Mutating a minibinder against an AbiEii/AbiGii toxin family protein

The target is a nucleotidyl transferase AbiEii/AbiGii toxin family protein from the Terrabacteria group, possibly a single domain of it.

Target sequence: ECLVGVPAAVAVPCMTIPWQIAQKLHAVTAVLEEPKVNDRAHDLVDLQLLEGLLLDADLMPTRSACIAIFEARAQHPWPPRVATLPHWPLIYAGALEGLDHLELARTVDAAAQAVQRFVARIDRATKR

Starting binder, the first working design: GSSSSSRNRRRRMKRLFIEIYLILRFHYDNEYDSAEYPSFFSGPYEQYSAEEVRIAYEEAKKALKANR

The two are predicted to dock like this:
């Protein structure tokens, strides 16, 4: 029997590191229409982890994925501003639980700054 | 020993933990109600033993549960 939640007919290339980065950057920077509120502060944790997995890798595939996702969603432009919201400190602190052994920013503001620098690195990627 | 071999194993296990954690987070964030973990044991984790994958999976599950 196939694993539940992994569709046999659907390849999940969205699990590639560039695709995950692009999806999470879009989600964490989205400005939602009331009454919806952006609760994706945990994506700041995930983005720090994803950046660590890339190390010295070429960022052009990541840049391409970001541009494509932001264009397809057509809600806010690439590159985004990584801002925090007033309710995010508690969400971010919760998202760090169980991850004490990892090198992650301790506050949501530091995490947002780190992710903002990551966005800049991605946007500066050039052809080789 | 506690030499560079041990540090390499810890680095490998940390990377494995992070990879599995991110997959589990993806399933959770996209509302996949899967009680079953994808088959990491037969996939791209050839450089890890089954026990290493199991340990990392249980730790990643524990971490995700703690911060849901």
């Amino acid at each position: 029997e196939c694993l539940v939640g992994v569709p046999a007919a659907v390849a999940v290339p969205c699990m590639t590191i560039p695709w995950q980065i692009a999806q999470k950057l879009h989600a964490v920077t989205a400005v939602l229409e009331e009454p919806k509120v952006n609760d994706r502060a945990h994506d700041l944790v995930d983005l720090q982890l994803l950046e660590g997995l890339l190390l010295d890798a070429d960022l052009m595939p990541t840049r391409s994925a970001c541009i494509a996702i932001f264009e397809a969603r057509a809600q806010h432009p690439w590159p985004p501003r990584v801002a925090t919201l007033p309710h995010w400190p508690l969400i971010y602190a919760g998202a760090l639980e169980g991850l004490d052994h990892l090198e992650l920013a301790r506050t949501v503001d530091a995490a947002a700054q780190a992710v903002q620098r990551f966005v800049a690195r991605i946007d500066r990627a050039t052809k080789r | 020993g506690s030499s560079s071999s041990s540090r390499n194993r810890r680095r490998r296990m940390k990377r494995l933990f992070i990879e599995i954690y991110l997959i589990l987070r993806f399933h959770y964030d996209n509302e996949y109600d899967s009680a079953e973990y994808p088959s990491f044991f037969s996939g791209p984790y050839e450089q890890y033993s089954a026990e290493e994958v199991r340990i990392a999976y249980e730790e990643a599950k524990k971490a995700l549960k703690a911060n849901r």

All structures and mutation effects here are computed predictions, not measurements.

Q: In the binder's first helix, Leu22 packs against target Asp46, Leu49 and Leu50, and Arg25 against target His42. Asp33 and Ser39 make no lasting contact. Is p.Leu22Met + p.Arg25Leu + p.Asp33Glu + p.Ser39Ala predicted to be harmful or helpful?

A: Very harmful, apparently, and the mutant is dropped. No reliable binding pose emerges. The mutations at interface positions 22 and 25 are the natural suspects, but neither is isolated.

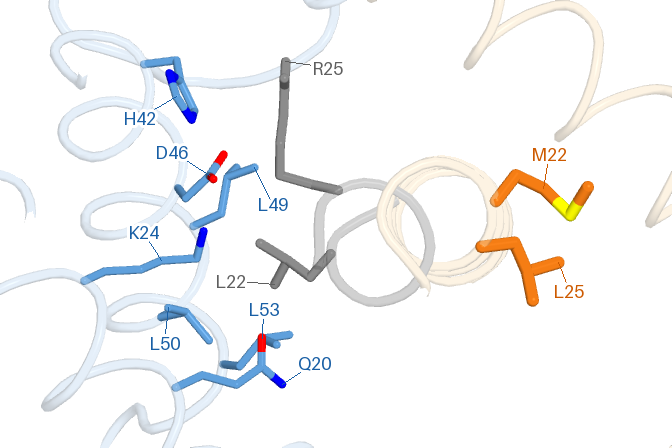
p.Leu22Met and p.Arg25Leu laid onto the earlier pose near target His42, Asp46, Leu49 and Leu50, with old side chains gray, new ones orange and target residues blue. Each close-up shows one of several predicted models, with close polar atoms joined by dashes; the discussion ignores those that don't recur across predictions.

Q: Binder Phe26 rests on target Cys14 and Met15, while His27 is free. In the third helix, Ala63 touches target Gly98, and Asn67 hydrogen-bonds to the backbone of target Ala95 and Glu97. Is p.Phe26Met + p.His27Tyr + p.Ala63Ile + p.Asn67Thr likely to strengthen binding?

A: No, it is probably neutral, and is not kept. The binder shifts, Met26 meets target Gln20, and Ile63 reaches target Leu99, but Thr67 loses the hydrogen bonds. Gains and losses may cancel.

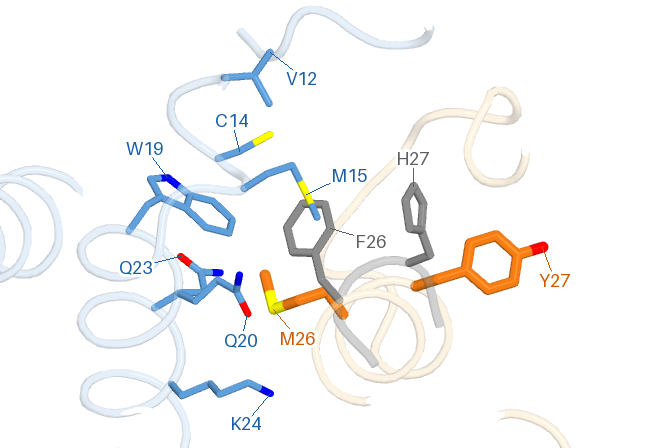
p.Phe26Met and p.His27Tyr near target Cys14, Met15 and Gln20.

Q: Binder Ile23 packs on target Met15 and Ala63 on target Gly98; Asp33 and Tyr37 have no steady partner. After p.Ile23Leu + p.Asp33Glu + p.Tyr37Thr + p.Ala63Val, is the binder expected to attach better?

A: No, about as before, so the working design stays. In a shifted pose, Leu23 leaves target Met15 and Val63 adds target Leu99. Extra bulk at 63 again comes without a net gain.

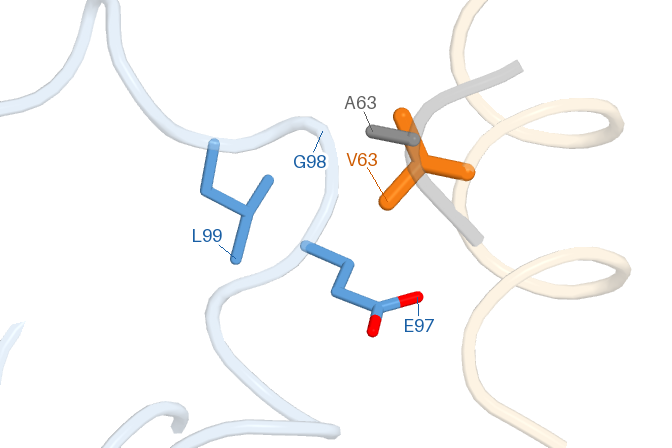
p.Ala63Val beside target Glu97, Gly98 and Leu99.

Q: Binder Arg15 hydrogen-bonds to the backbone of target Leu53. Phe17 lies against target Leu99, His101 and Leu102, Tyr21 against target Leu49 and Leu99, and Ala66 against target Glu97. Is p.Arg15Tyr + p.Phe17Trp + p.Tyr21Phe + p.Ala66Lys predicted to hurt or help?

A: It hurts, apparently, and is discarded. Tyr15 lacks the hydrogen bond, Trp17 misses target His101, and the displaced binder loses its Lys14 contact with target Leu102. Phe21 keeps its partners, so the other mutations look more responsible.

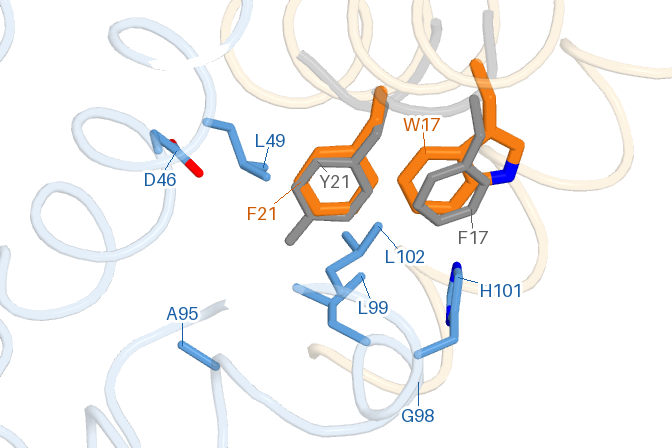
p.Phe17Trp and p.Tyr21Phe near target Leu49, Leu99, His101 and Leu102.

Q: Binder Leu22 sits against target Asp46, Leu49 and Leu50. Is p.Leu22Lys alone likely to strengthen binding?

A: No, it probably weakens it greatly, and Leu22 stays. The complex has no dependable pose. Although lysine could in principle pair with target Asp46, burying its charge beside leucines is probably too costly.

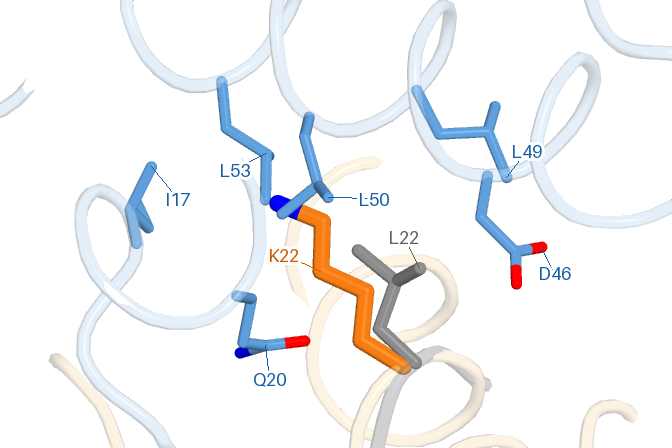
p.Leu22Lys laid onto the earlier pose near target Asp46, Leu49 and Leu50.

Q: Binder Ile18 packs on target Leu49, Leu53 and Leu102, Phe26 on target Cys14 and Met15, and Ala66 on target Glu97. Glu36 grazes target Leu3. Does p.Ile18Thr + p.Phe26Leu + p.Glu36Leu + p.Ala66Val make the modelled binder attach better?

A: No, it attaches less well and is set aside. The pose moves, Thr18 loses target Leu102, Leu26 trades target Cys14 for Gln20, and Val66 has no stable contact. A smaller, polar threonine plausibly suits the leucine cluster poorly, though it is not tested alone.

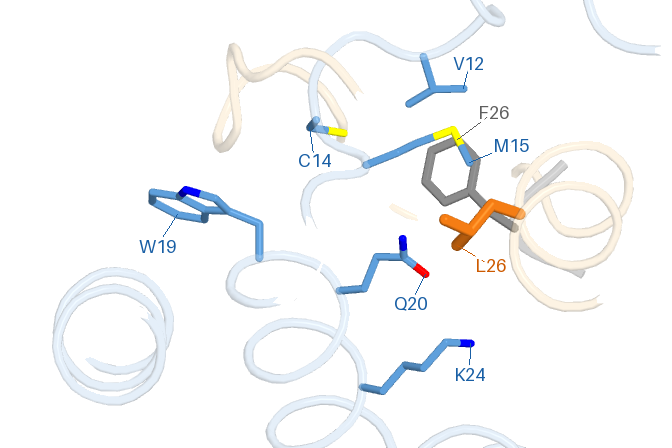
p.Phe26Leu near target Cys14, Met15 and Gln20.

Q: Pro44, in the binder's second helix, has no lasting target contact. Is p.Pro44Leu predicted to be harmful or helpful?

A: Helpful, apparently, and this becomes the working design. Leu44 also stays off the target, but the binder shifts and its Phe40 now packs on target Met15. Proline lacks the backbone NH that helices use for hydrogen bonding, so replacing it may steady this helix.

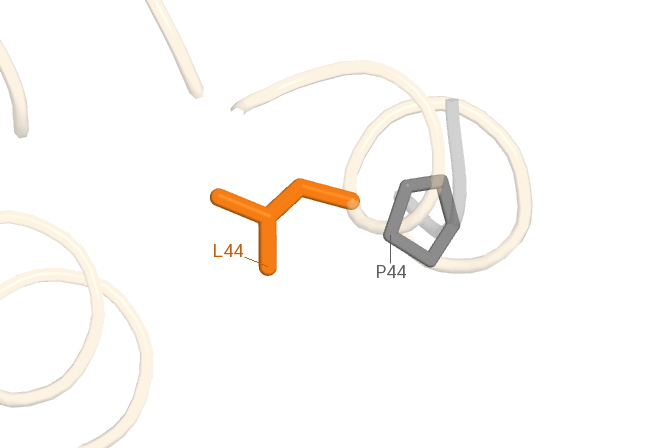
p.Pro44Leu, with no target residue close enough to draw.

Q: Binder Phe26 now lies on target Met15 and Trp19, and Asn67 still bonds to the backbone of target Ala95 and Glu97. Gly43 and Lys62 are free. Is p.Phe26Asn + p.Gly43Ala + p.Lys62Ala + p.Asn67Gln likely to strengthen binding?

A: Yes, likely, and all four are carried forward. Asn26 keeps target Met15 and hydrogen-bonds to target Gln20 and Lys24, while Gln67 preserves the backbone bonds. Binder Glu31 gains a hydrogen bond to target Gln23 and a salt bridge to target Arg40, although binder Asp29 loses its bridge to target Lys24. Better polar pairing and a helix-favoring Ala43 may both contribute.

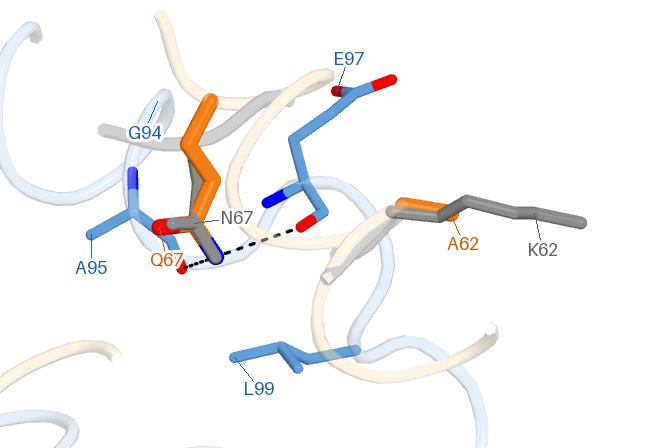
p.Asn67Gln and p.Lys62Ala, with target Gly94, Ala95, Glu97 and Leu99.

Q: Binder Tyr32, in a loop, and Phe40 both pack on target Met15. Glu36 brushes target Cys2 and Cys14, and Ala63 touches target Gly98. After p.Tyr32Arg + p.Glu36Asp + p.Phe40His + p.Ala63Leu, is the binder expected to attach better?

A: No, less well, so the mutant is dropped. Arg32 loses contact, His40 moves to target Cys14 and the Met15 backbone, and Leu63 adds target Leu99. In the altered pose, binder Phe17 leaves target His101 and Leu102. Reduced hydrophobic packing at both sites may explain the decline.

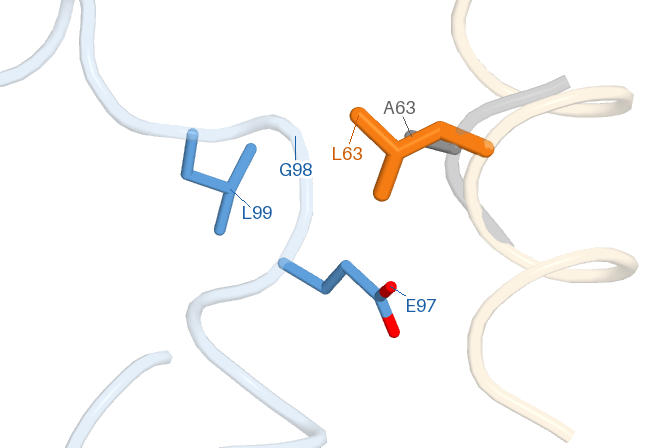
p.Ala63Leu beside target Glu97, Gly98 and Leu99, with the old binder laid onto the new pose.

Q: Binder Tyr21 packs on target Leu49 and Leu99, Glu36 only skims the target, and Arg11 and Asn30 are free. Is p.Arg11Glu + p.Tyr21Phe + p.Asn30Asp + p.Glu36Asp predicted to hurt or help?

A: Neither, apparently, and it is not adopted. Phe21 holds the same leucines, suggesting that the hydroxyl is dispensable. Salt bridges from binder Arg25 to target Asp46 and binder Asp29 to target Lys24 bring no overall benefit.

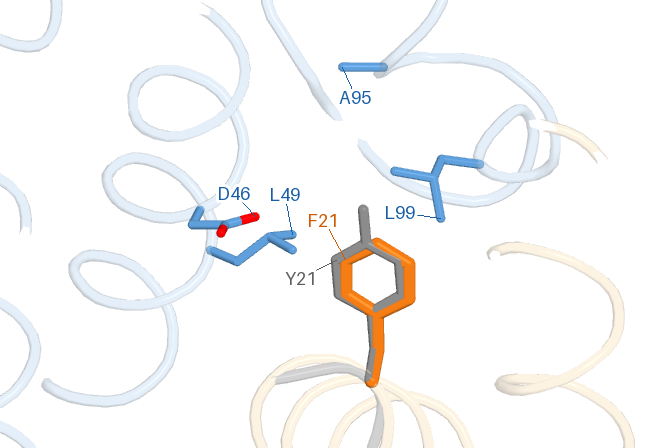
p.Tyr21Phe near target Leu49 and Leu99.

Q: Glu46, in the binder's second helix, has no steady target partner. Is p.Glu46Pro likely to strengthen binding?

A: No, it probably weakens it, and Glu46 stays. Pro46 makes no contact either, yet the binder moves and its Asp29 loses a salt bridge to target Arg40 and a hydrogen bond to target His42. Proline may distort the helix and so disturb the interface indirectly.

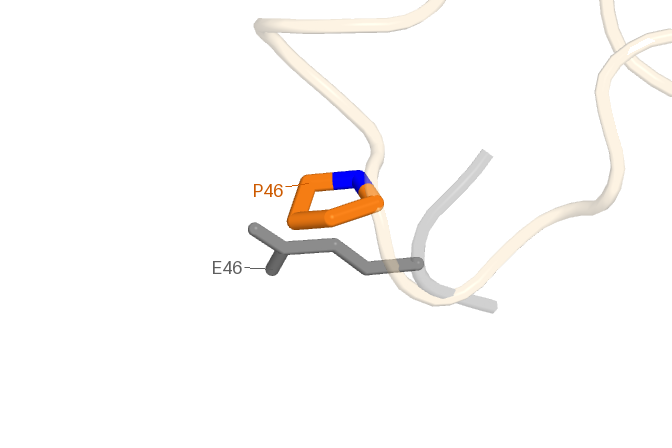
p.Glu46Pro, with no target residue within drawing range.

Q: Binder Phe17 packs on target Leu99, His101 and Leu102, and Phe40 on target Met15. Asp29 and Glu31 both form salt bridges with target Arg40. Does p.Phe17Tyr + p.Asp29Asn + p.Glu31Gly + p.Phe40Leu make the modelled binder attach better?

A: No, it attaches far less well and is discarded. The pose changes, Asn29 and Gly31 lose contact, Tyr17 retains only target His101, and Leu40 moves to target Ala11. Removing both acids facing target Arg40 is probably costly, but the lost packing could matter too.

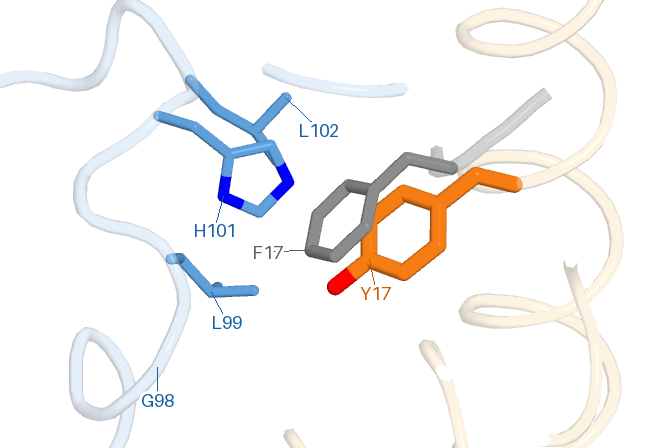
p.Phe17Tyr near target Leu99, His101 and Leu102.

Q: Binder Glu19 now only grazes target Leu53, while Ser3, Tyr37 and Tyr45 make no lasting contact. Is p.Ser3Pro + p.Glu19Gln + p.Tyr37Ala + p.Tyr45Phe predicted to be harmful or helpful?

A: Helpful, apparently, and the mutant becomes the working design. Gln19 packs on target Leu53, while the other new residues stay off the target. A neutral amide may suit that leucine better than a charge does, but the contacts explain little and no mutation is isolated.

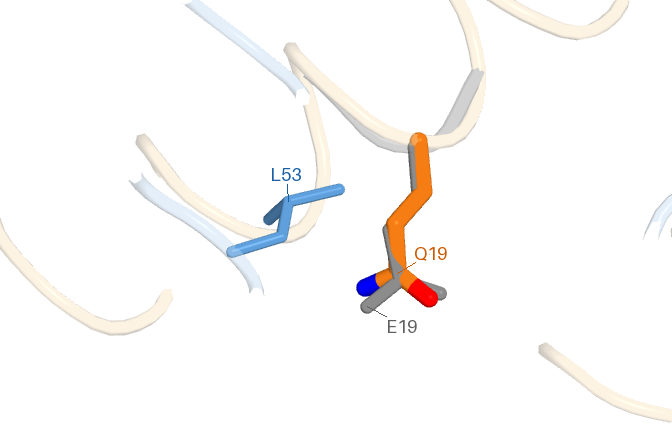
p.Glu19Gln beside target Leu53.

Q: Binder Lys14 touches target Leu102, Tyr21 target Leu49 and Leu99, and Leu22 target Asp46 and Leu50. Gln67 bonds to the backbone of target Ala95 and Glu97. Is p.Lys14Val + p.Tyr21Phe + p.Leu22Tyr + p.Gln67Lys likely to strengthen binding?

A: No, it probably weakens it severely, and is dropped. No trustworthy pose is found. Phe21 appears earlier in a neutral mutant, whereas every mutant replacing Leu22 loses its pose. That casts suspicion on bulky Tyr22 without clearing Val14 or Lys67.

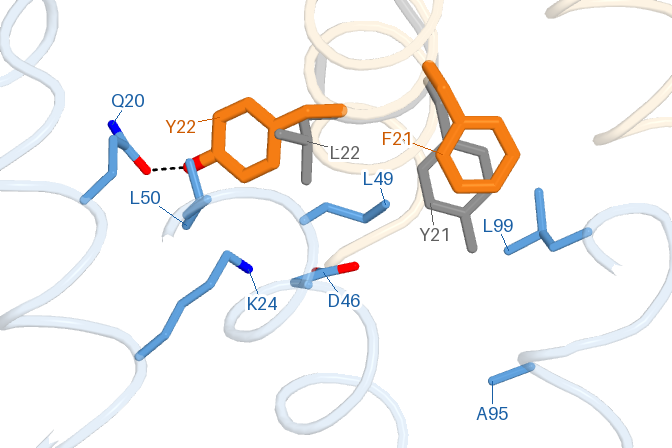
p.Leu22Tyr and p.Tyr21Phe near target Asp46, Leu49, Leu50 and Leu99.

Q: Binder Tyr21 spans target Leu49 and Leu99 from within the first helix. After p.Tyr21Pro, is the binder expected to attach better?

A: No, far less well, so Tyr21 stays. The prediction settles on no reliable pose. Proline removes the aromatic ring and probably also kinks the main binding helix.

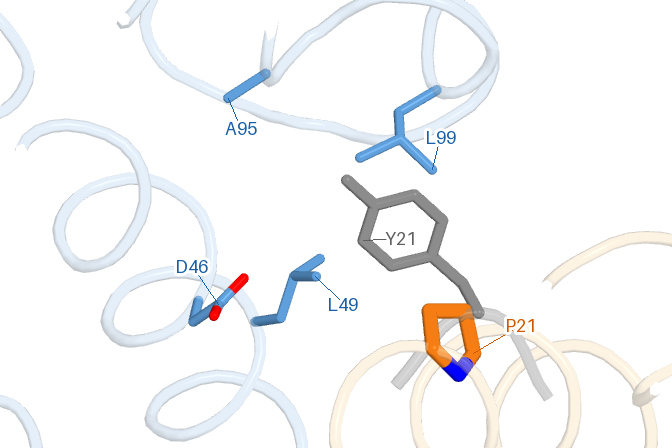
p.Tyr21Pro near target Leu49 and Leu99.

Q: Lys65, in the binder's third helix, has no stable target contact. Is p.Lys65Glu predicted to hurt or help?

A: Neither, apparently, and Lys65 is retained. Glu65 also finds no partner, which is probably why the charge reversal matters so little.

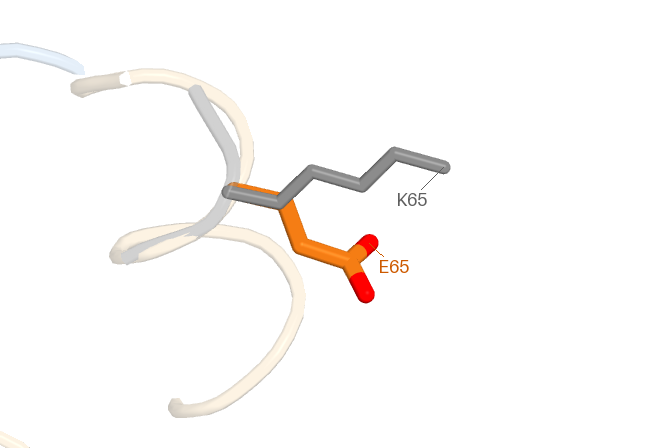
p.Lys65Glu, with no target residue near enough to show.

Q: Binder Glu46 still has no steady partner in the updated working design. Is p.Glu46Pro likely to strengthen binding in this background?

A: No, it probably weakens it greatly, and is again discarded. As the binder shifts, its Asp29 parts from target Arg40 and its Asn26 from target Met15. The repeat supports an indirect effect through the second helix.

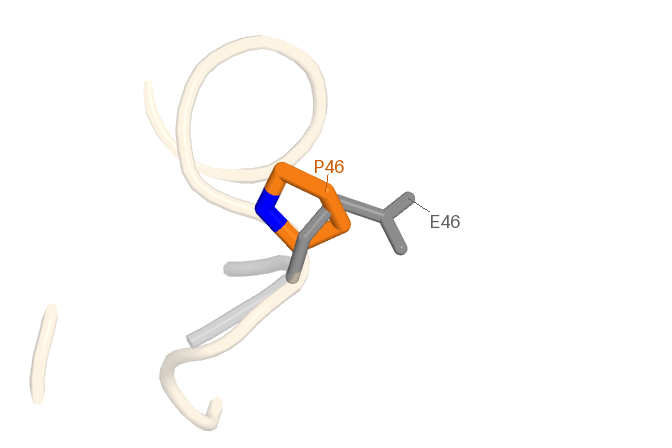
p.Glu46Pro in the updated binder, with no target residue close enough to draw.

Q: Binder Tyr21 packs on target Leu49 and Leu99. Ile23 brushes target Met15, Ala66 brushes target Glu97, and Asn30 is free. Does p.Tyr21Met + p.Ile23Leu + p.Asn30Thr + p.Ala66Leu make the modelled binder attach better?

A: No, it attaches far less well and is set aside. Met21 makes only glancing contacts, and binder Glu31 loses target Trp19 and Gln23. A flexible methionine may fill the space less well than a ring, though the other mutations could share the blame.

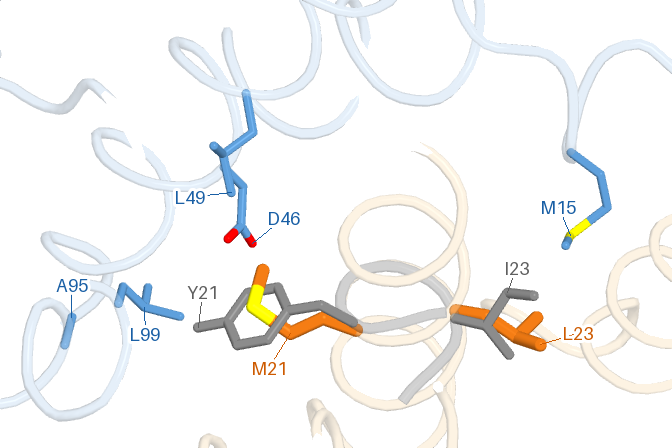
p.Tyr21Met and p.Ile23Leu near target Met15, Leu49 and Leu99.

Q: Binder Gln19 packs on target Leu53, and Tyr32 and Phe40 on target Met15. Asp29 pairs with target Arg40 and His42, despite lying near target Asp43 and Asp46. Is p.Gln19Phe + p.Asp29Gln + p.Tyr32Val + p.Phe40Val predicted to be harmful or helpful?

A: Very harmful, apparently, and it is not kept. In a shifted pose, Gln29 hydrogen-bonds to target Arg40 and His42 but cannot form the salt bridge. Phe19 loses contact, and the valines largely give up target Met15. These losses seem to outweigh any relief of repulsion between acids.

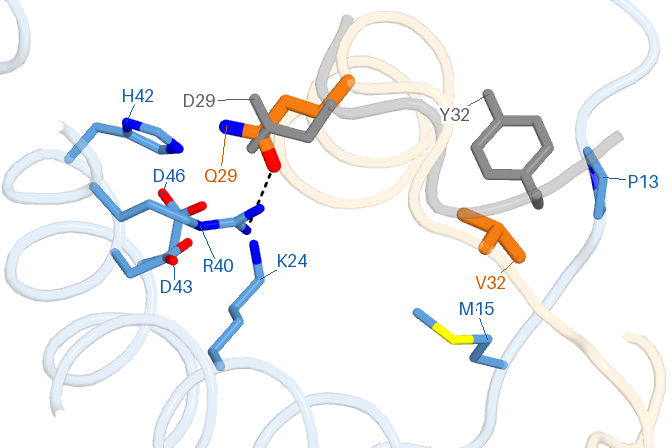
p.Asp29Gln and p.Tyr32Val near target Met15, Arg40, His42, Asp43 and Asp46.

The best design overall combines p.Ser3Pro + p.Glu19Gln + p.Phe26Asn + p.Tyr37Ala + p.Gly43Ala + p.Pro44Leu + p.Tyr45Phe + p.Lys62Ala + p.Asn67Gln. It is predicted to be far better than the start, with a confidently modelled interface.

Final sequence: GSPSSSRNRRRRMKRLFIQIYLILRNHYDNEYDSAEAPSFFSALFEQYSAEEVRIAYEEAKAALKAQR

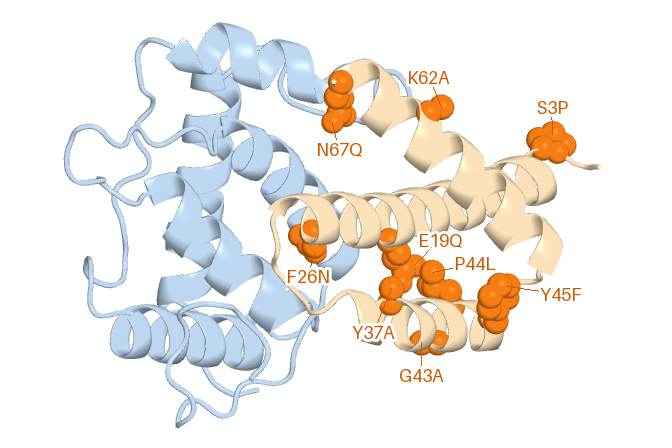
The whole final complex, with the target pale blue, the binder pale orange and side chains that differ from the start as orange spheres.

Against this target, the predictions favor a first helix that presents Phe17, Ile18, an aromatic ring at 21 and Leu22 to the patch formed by target Leu49, Leu50, Leu53, Leu99 and Leu102. Binder Lys14, Arg15 and Gln19 line its edge. Further along, they favor polar partners: Asn26 for target Gln20 and Lys24, and acids at 29 and 31 for target Arg40. Binder Tyr32 and Phe40 cover target Met15, and an amide at 67 bonds to the backbone of target Ala95 and Glu97. Most of these preferences are inferred from combined mutations.

The predictions disfavor replacing binder Leu22, placing proline at 21, 44 or 46, and, less certainly, removing the acids or aromatic rings above. Mutants that add bulk at binder position 63 or gain a salt bridge from binder Arg25 to target Asp46 show no predicted advantage.